# Side-chain variants of a minibinder against an actinomycete acyl carrier protein

The target was an acyl carrier protein from Actinomycetes, possibly one domain of a larger protein.

Target sequence: MITVETVCTLIAKKLGKKAADLTLDADTAFDSVGLSSLQIADIVYTIEDDAEVELDPSQAASVKTVGDLVNLIETTRAAGATT

Starting minibinder: SPEELLEKSTKEIESIVSDIISSVKKFVKDKEKAERMIKFLKKLQSKFEAEVNDMDVVKTFAQTLISFAEKHLSKVAPKEAKKVKRRLEKILAL

Backbone model:
Amino acid sequence: MITVETVCTLIAKKLGKKAADLTLDADTAFDSVGLSSLQIADIVYTIEDDAEVELDPSQAASVKTVGDLVNLIETTRAAGATT
Amino acid sequence: SPEELLEKSTKEIESIVSDIISSVKKFVKDKEKAERMIKFLKKLQSKFEAEVNDMDVVKTFAQTLISFAEKHLSKVAPKEAKKVKRRLEKILAL
């Protein structure tokens, strides 16, 4: 199951020591914490793989915060489970 | 020179990506999963080539590729995962 904590843990892992001074939560924007475009893509892919979903590229492009990603994953997973 | 190091490291990264794609094709039996993995790797490579301007970007990509190999190849292709990880770690040491 993908939660805000799951995503925040991955962000902290990528940031390393930089994460020590940050409070990460659902409102955290991926581009506001020092993640590169490559690191953001890796986090999104990791979450997609863990949840066994594939986000549409246009939907993935609209993700700005941790909460956005968690909500989009859940919405996509629920749609795939019913169809 | 710094320019030569960047050029050689970029070419090595591109070679490693090609090798990872080949390993995915050979060893990941779920074809839908393999196709998603290859699509992702090509997307990352495109982002890398568009953004690379110094060794920090190269090292960031190398770290990303290590994480990918550990998560997705270590179980199905442990020898290949170890080989690409060693090559990537050499880049990180530069």
């Amino acid at each position: 199951m993908i939660t805000v904590e799951t995503v925040c843990t991955l962000i902290a892992k990528k940031l390393g020591k930089k994460a020590a001074d940050l409070t990460l939560d659902a409102d955290t924007a991926f581009d506001s914490v020092g993640l590169s475009s490559l690191q953001i893509a890796d986090i999104v892919y990791t979450i997609e793989d863990d949840a066994e979903v594939e986000l549409d590229p246009s939907q993935a492009a609209s993700v700005k915060t941790v909460g956005d990603l968690v909500n989009l994953i859940e919405t996509t997973r629920a749609a795939g489970a019913t169809t | 020179s710094p320019e030569e190091l960047l050029e050689k490291s970029t070419k090595e990264i591109e070679s490693i990506v090609s090798d990872i794609i080949s390993s995915v094709k050979k060893f990941v039996k779920d074809k839908e999963k393999a196709e998603r993995m290859i699509k992702f790797l090509k997307k990352l490579q495109s982002k890398f080539e568009a953004e690379v301007n110094d060794m920090d970007v190269v090292k960031t990509f190398a770290q990303t590729l290590i994480s990918f190999a550990e998560k997705h190849l270590s179980k199905v292709a442990p020898k290949e995962a170890k080989k690409v990880k060693r090559r990537l770690e050499k880049i990180l040491a530069l």

The site on the target was mostly helical. It combined a largely uncharged stretch (S36, S37, L38, Q39 and A41) with Y45, T46 and the acidic residues D42, D49, D50 and E54. The binder faced it with helices 2 and 3. All structures and binding outcomes described here were computational predictions, and none came from an assay. Each round introduced mutations into the best design so far.

## Round 1: T60E

T60, in binder helix 3, rested against target Q39. In predicted binding, T60E left the binder on par with the starting design, and it was not kept. The glutamate retained the Q39 contact and added a hydrogen bond to target S36. That bond may only have offset the cost of bringing negative charge to an acidic surface.

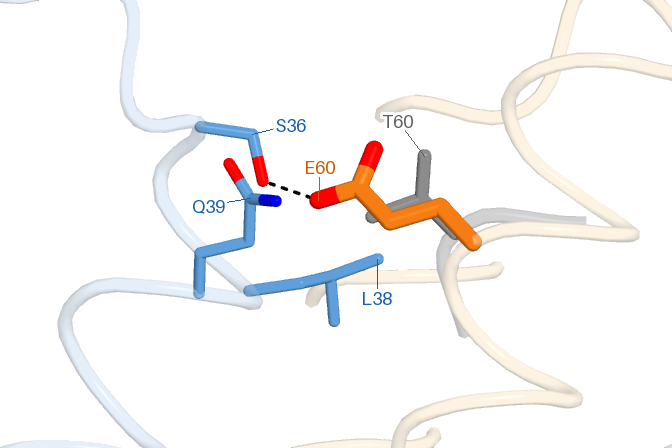
T60E near target S36, L38 and Q39, with the old side chain in gray, the new one in orange and target residues in blue. Here and below, any dashes link polar atoms that lie close in one sampled model; a bond that most other predictions lack is treated as absent in the text.

## Round 2: F48M

F48, in binder helix 2, only grazed target L38. The F48M variant was modelled as an about equally effective binder and was set aside. Methionine made no lasting target contact, and binder T60 lost its packing against target Q39, suggesting that neither contact contributed much here.

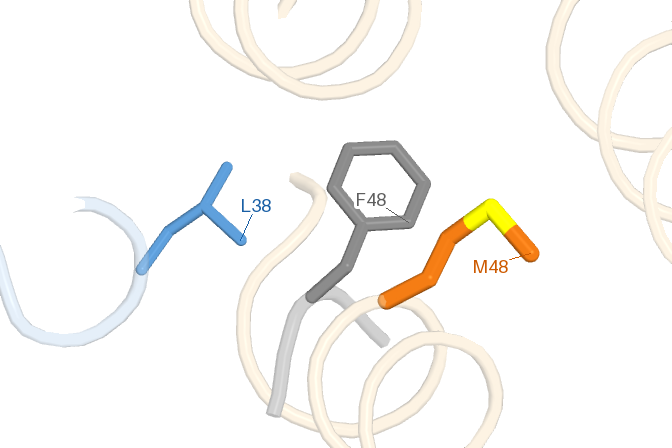
F48M beside target L38.

## Round 3: M37L

M37, in binder helix 2, made marginal contact with target Y45. Versus the starting design, M37L was predicted to bind worse and was dropped. No reliable bound arrangement emerged. Leucine branches closer to the backbone than an extended side chain such as glutamine and may have fitted poorly, but the contacts offered no explanation.

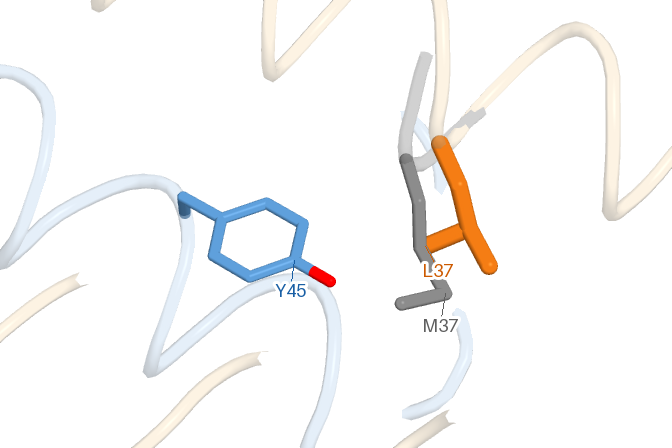
M37L beside target Y45.

## Round 4: H72W

H72, in binder helix 3, lay against target Y45. H72W yielded a binder expected to hold the target less firmly, so histidine stayed. The variant could not be placed on the target with confidence. One possibility was that the larger indole ring lacked room beside the tyrosine.

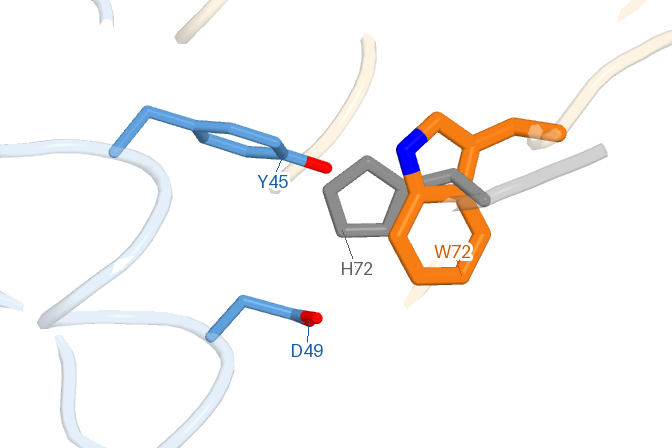
H72W with target Y45 and D49.

## Round 5: K71R

K71, in binder helix 3, touched target T46 and formed a salt bridge with target D50. K71R made the binder superior to the starting design in predicted binding and was carried forward. Arginine bridged both target D49 and D50, probably because its broad guanidinium group can engage neighboring carboxylates. Binder H72 also gained a hydrogen bond to target Y45, and binder F48 settled against target L38.

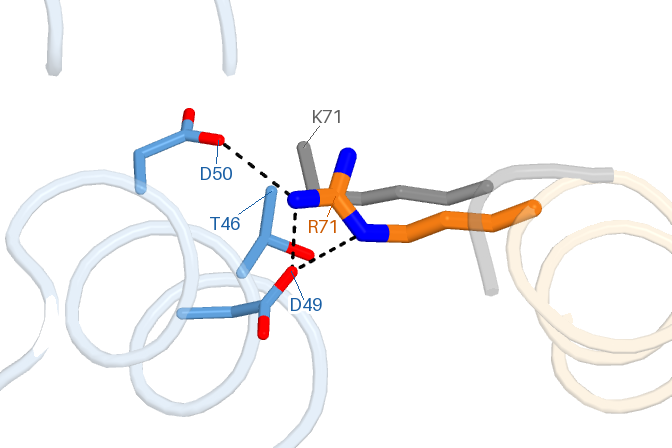
K71R with target T46, D49 and D50.

## Round 6: M37Q+F61M

Binder M37 brushed target Y45, while F61, in binder helix 3, packed against target L38. The M37Q+F61M variant was computed to be a far stronger binder and became the best design so far. The contacts did not explain the gain, as each new residue met the same partner in much the same way. Flexible methionine may have fitted L38 better, or polar glutamine may have suited the interface edge, but neither mutation was tested alone.

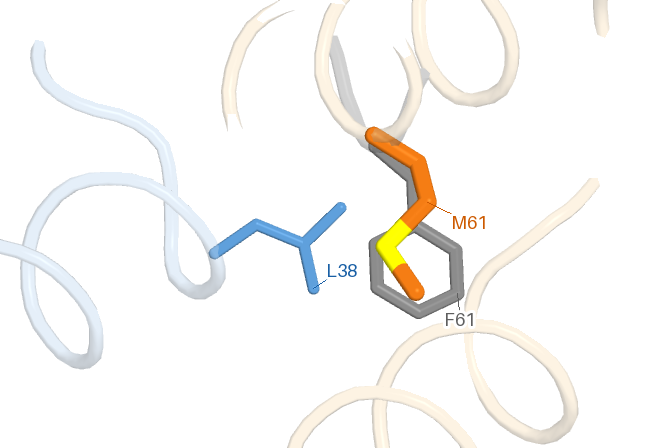
F61M beside target L38.

## Round 7: F40V+L44V

In binder helix 2, F40 lay across target D42 and Y45, and L44 lightly touched target L38 and A41. Versus the best design so far, F40V+L44V was predicted to bind far worse and was rejected. Both valines contacted Y45, but binder position 40 no longer reached D42, and binder H72 lost its packing on the tyrosine. The smaller side chains probably left the interface underfilled, although this round alone could not separate their effects.

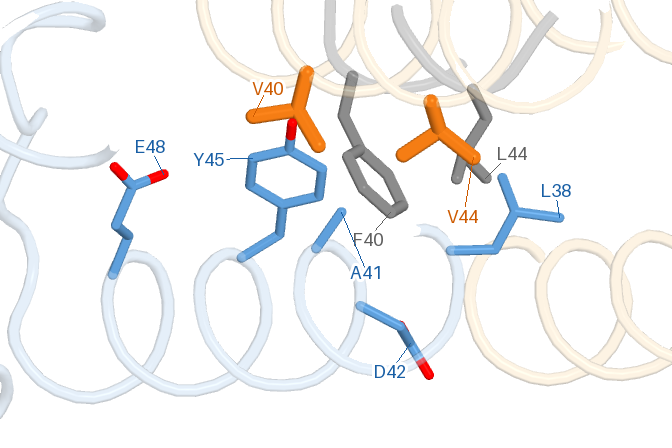
F40V+L44V with target L38, A41, D42, Y45 and E48.

## Round 8: F40S

This mutation replaced only binder F40, the ring covering target D42 and Y45. F40S yielded a binder modelled to grip far less firmly, and it was discarded. Serine still touched Y45 but not D42, and binder F68 and H72 both lost contact with Y45. New packing by binder K43 and L44 did not compensate. The phenyl ring therefore appeared to support the whole cluster around the target tyrosine.

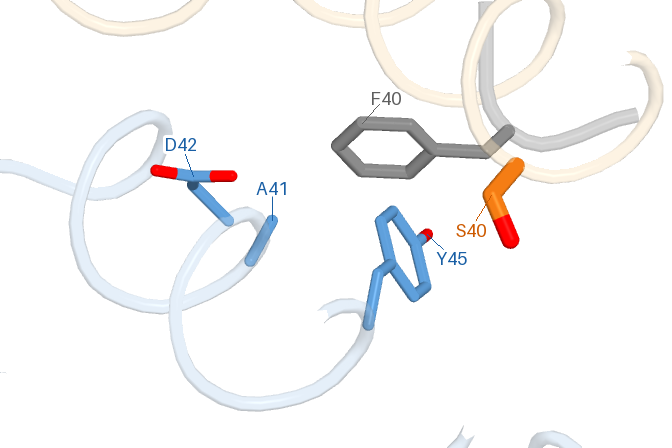
F40S with target A41, D42 and Y45.

## Round 9: K39H

K39, in binder helix 2, formed a salt bridge with target E54. In computed binding, K39H made the binder inferior to the best design so far, and lysine was retained. Histidine, shorter and mostly uncharged at neutral pH, found no stable partner. Loss of the ion pair was the likely cause, although target Y45 also lost its packing with binder F68 and its hydrogen bond with binder H72.

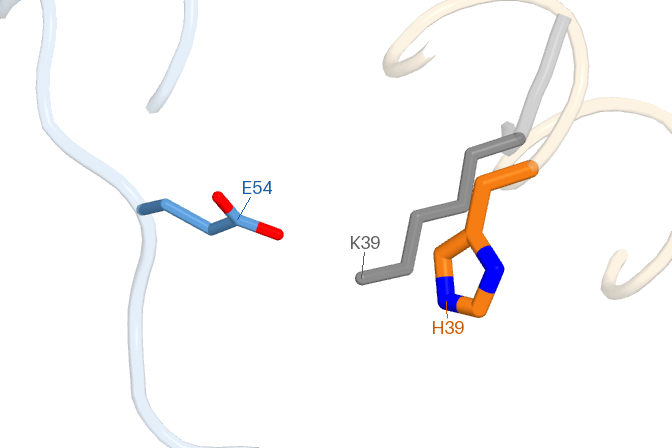
K39H beside target E54.

## Round 10: T64Y

T64, in binder helix 3, sat against target D42. The T64Y variant was predicted to be a far weaker binder and was not kept. Its position on the target was uncertain, so no new contacts could be assigned. A tyrosine ring was plausibly too bulky for the space that threonine had occupied.

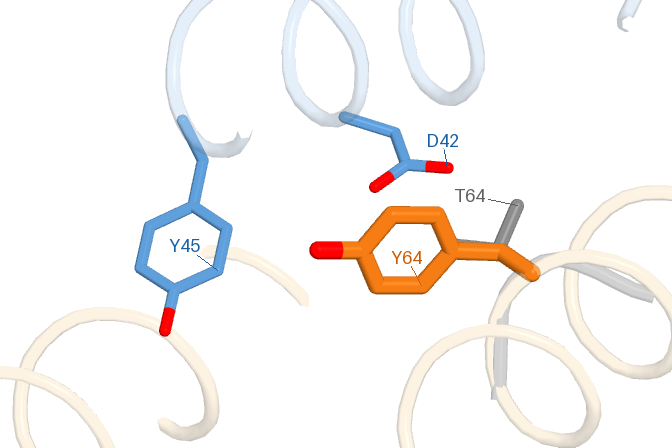
T64Y laid onto the earlier design's pose, with target D42 and Y45.

## Round 11: K47I

K47, in binder helix 2, hydrogen-bonded to target S37 and contacted target A41. Versus the best design so far, K47I was expected to bind better and was adopted. Isoleucine gave up the hydrogen bond and packed against target S37 and L38. Covering the leucine with a nonpolar side chain was probably worth more than a polar bond that competed with water.

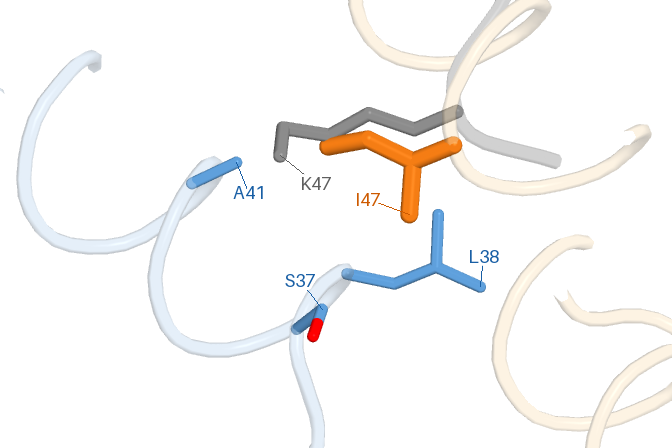
K47I with target S37, L38 and A41.

## Round 12: T64N+R71L

Binder T64 touched target D42, and binder R71 paired with target D49 and D50. T64N+R71L yielded a binder predicted to hold on far less firmly, and both mutations were dropped. Asparagine kept the D42 contact and added a hydrogen bond to the backbone of target L38. Leucine made no persistent contact, and binder H72 lost its hydrogen bond to target Y45. Removal of the salt bridges was a plausible cause, but neither mutation was isolated.

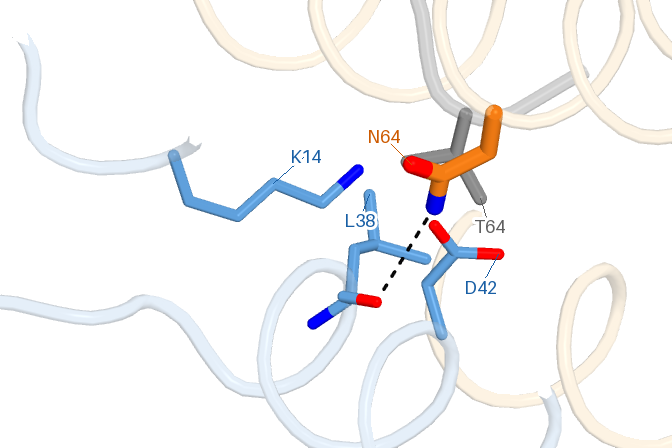
T64N with target K14, L38 and D42.

## Round 13: L44V

Binder L44, which skimmed target L38 and A41, was next mutated alone. In modelled binding, L44V left the binder level with the best design so far, and it was not adopted. Valine packed against L38. This tolerance pointed to F40V as the main liability in round 7, although the design had since acquired K47I.

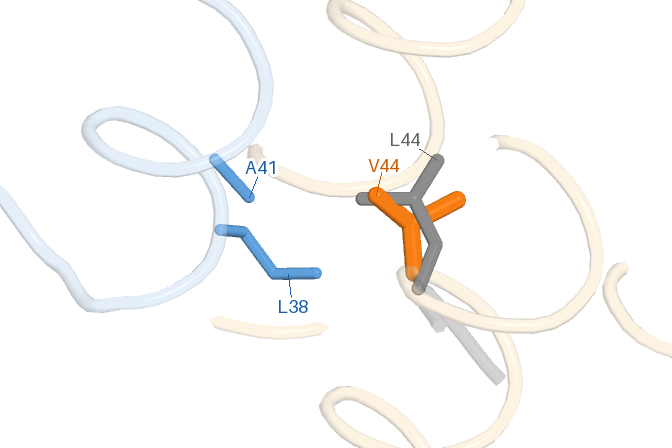
L44V with target L38 and A41.

## Round 14: T64I

Binder T64 abutted target D42. The T64I variant was computed to be a similarly effective binder, so threonine remained. Isoleucine kept that contact and also reached target L38 without evident benefit. Because isoleucine shares threonine's branching but lacks its hydroxyl, that group appeared dispensable.

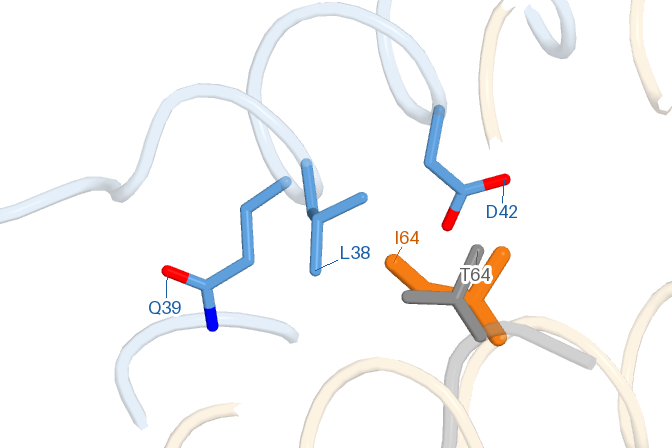
T64I with target L38, Q39 and D42.

## Round 15: T64S

This mutation removed a methyl group from binder T64, next to target D42. Versus the best design so far, T64S was predicted to bind about equally well and was not carried forward. Serine formed a hydrogen bond with D42. Alongside the isoleucine and tyrosine variants, this suggested that avoiding bulk mattered more here than polarity.

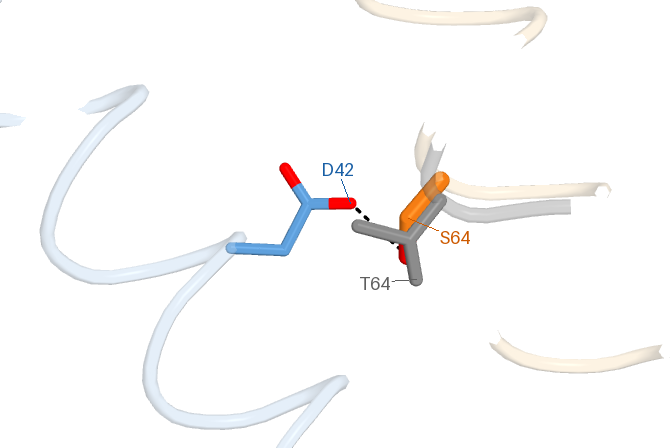
T64S beside target D42.

## Round 16: R36E

R36, in binder helix 2, lay against target E54. R36E yielded a binder with a weaker predicted grip and was rejected. The new carboxylate sat close to E54 and probably repelled it. Binder K33 gained a salt bridge to target D49, but binder R71 lost its packing on that aspartate, and binder H72 lost its hydrogen bond to target Y45.

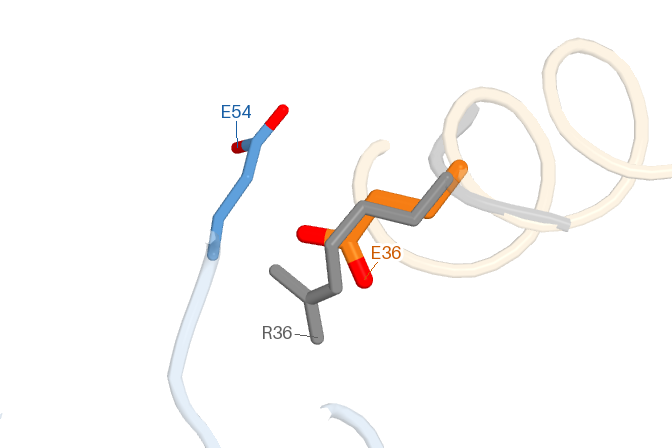
R36E beside target E54.

## Round 17: A50R

A50, in binder helix 2, had no consistent contact with the target. In expected binding, A50R left the binder on par with the best design so far, and alanine was kept. Arginine also found no partner, suggesting that added positive charge was of little use unless it reached a target carboxylate.

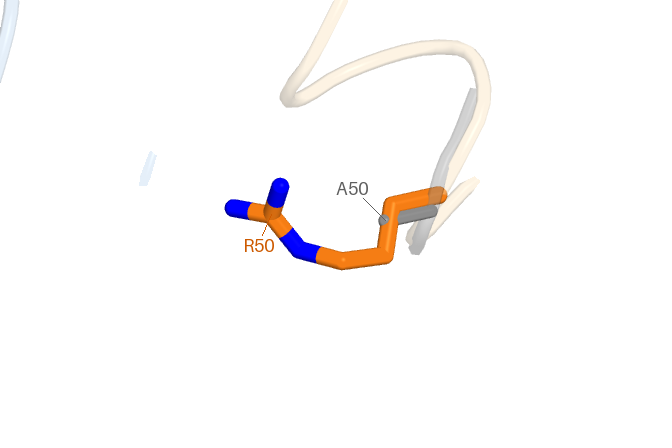
A50R, with no target residue close enough to be drawn.

## Round 18: K39A

Binder K39 was paired with target E54. The K39A variant was modelled as a weaker binder and was discarded. Alanine made no sustained target contact. Binder R71 also lost its packing on target D49, and binder H72 its hydrogen bond to target Y45. As with K39H, the result implied that this position needed a long, positively charged side chain.

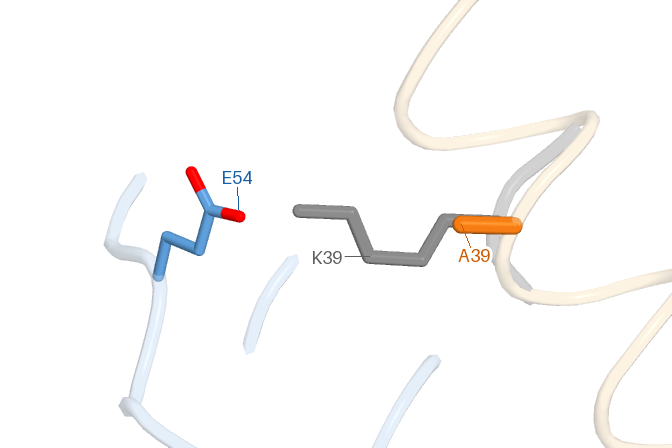
K39A beside target E54.

## The final design and what the predictions favored

The best design overall was the round 11 variant, which carried M37Q+K47I+F61M+K71R. It was predicted to bind far better than the starting design, and its interface was modelled with confidence.

Final sequence: SPEELLEKSTKEIESIVSDIISSVKKFVKDKEKAERQIKFLKKLQSIFEAEVNDMDVVKTMAQTLISFAERHLSKVAPKEAKKVKRRLEKILAL

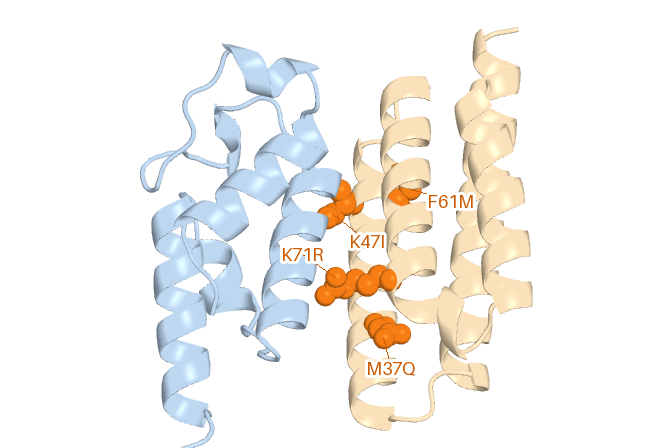
The final complex, with the target in pale blue, the binder in pale orange and side chains that differ from the start as orange spheres.

At the center of the site, the predictions favored phenylalanine at binder position 40, covering target A41, D42 and Y45, and histidine at position 72, packing and hydrogen-bonding with Y45. Around target L38, they favored nonpolar isoleucine at binder position 47. Binder M61 also met this leucine, although its benefit was seen only together with binder Q37. Binder E51 hydrogen-bonded to target S37 but was never varied.

At the acidic residues, the predictions favored long, positive side chains: binder R71 for target D49 and D50, and binder R36 and K39 for target E54. Binder position 64 accepted threonine, serine or isoleucine, and the single mutations at positions 44, 48, 50 and 60 made little difference. The binder changes to avoid, by these predictions, were shrinking F40, placing larger rings at 64 or 72, putting leucine at 37, and removing or reversing the positive charges that faced the target's carboxylates.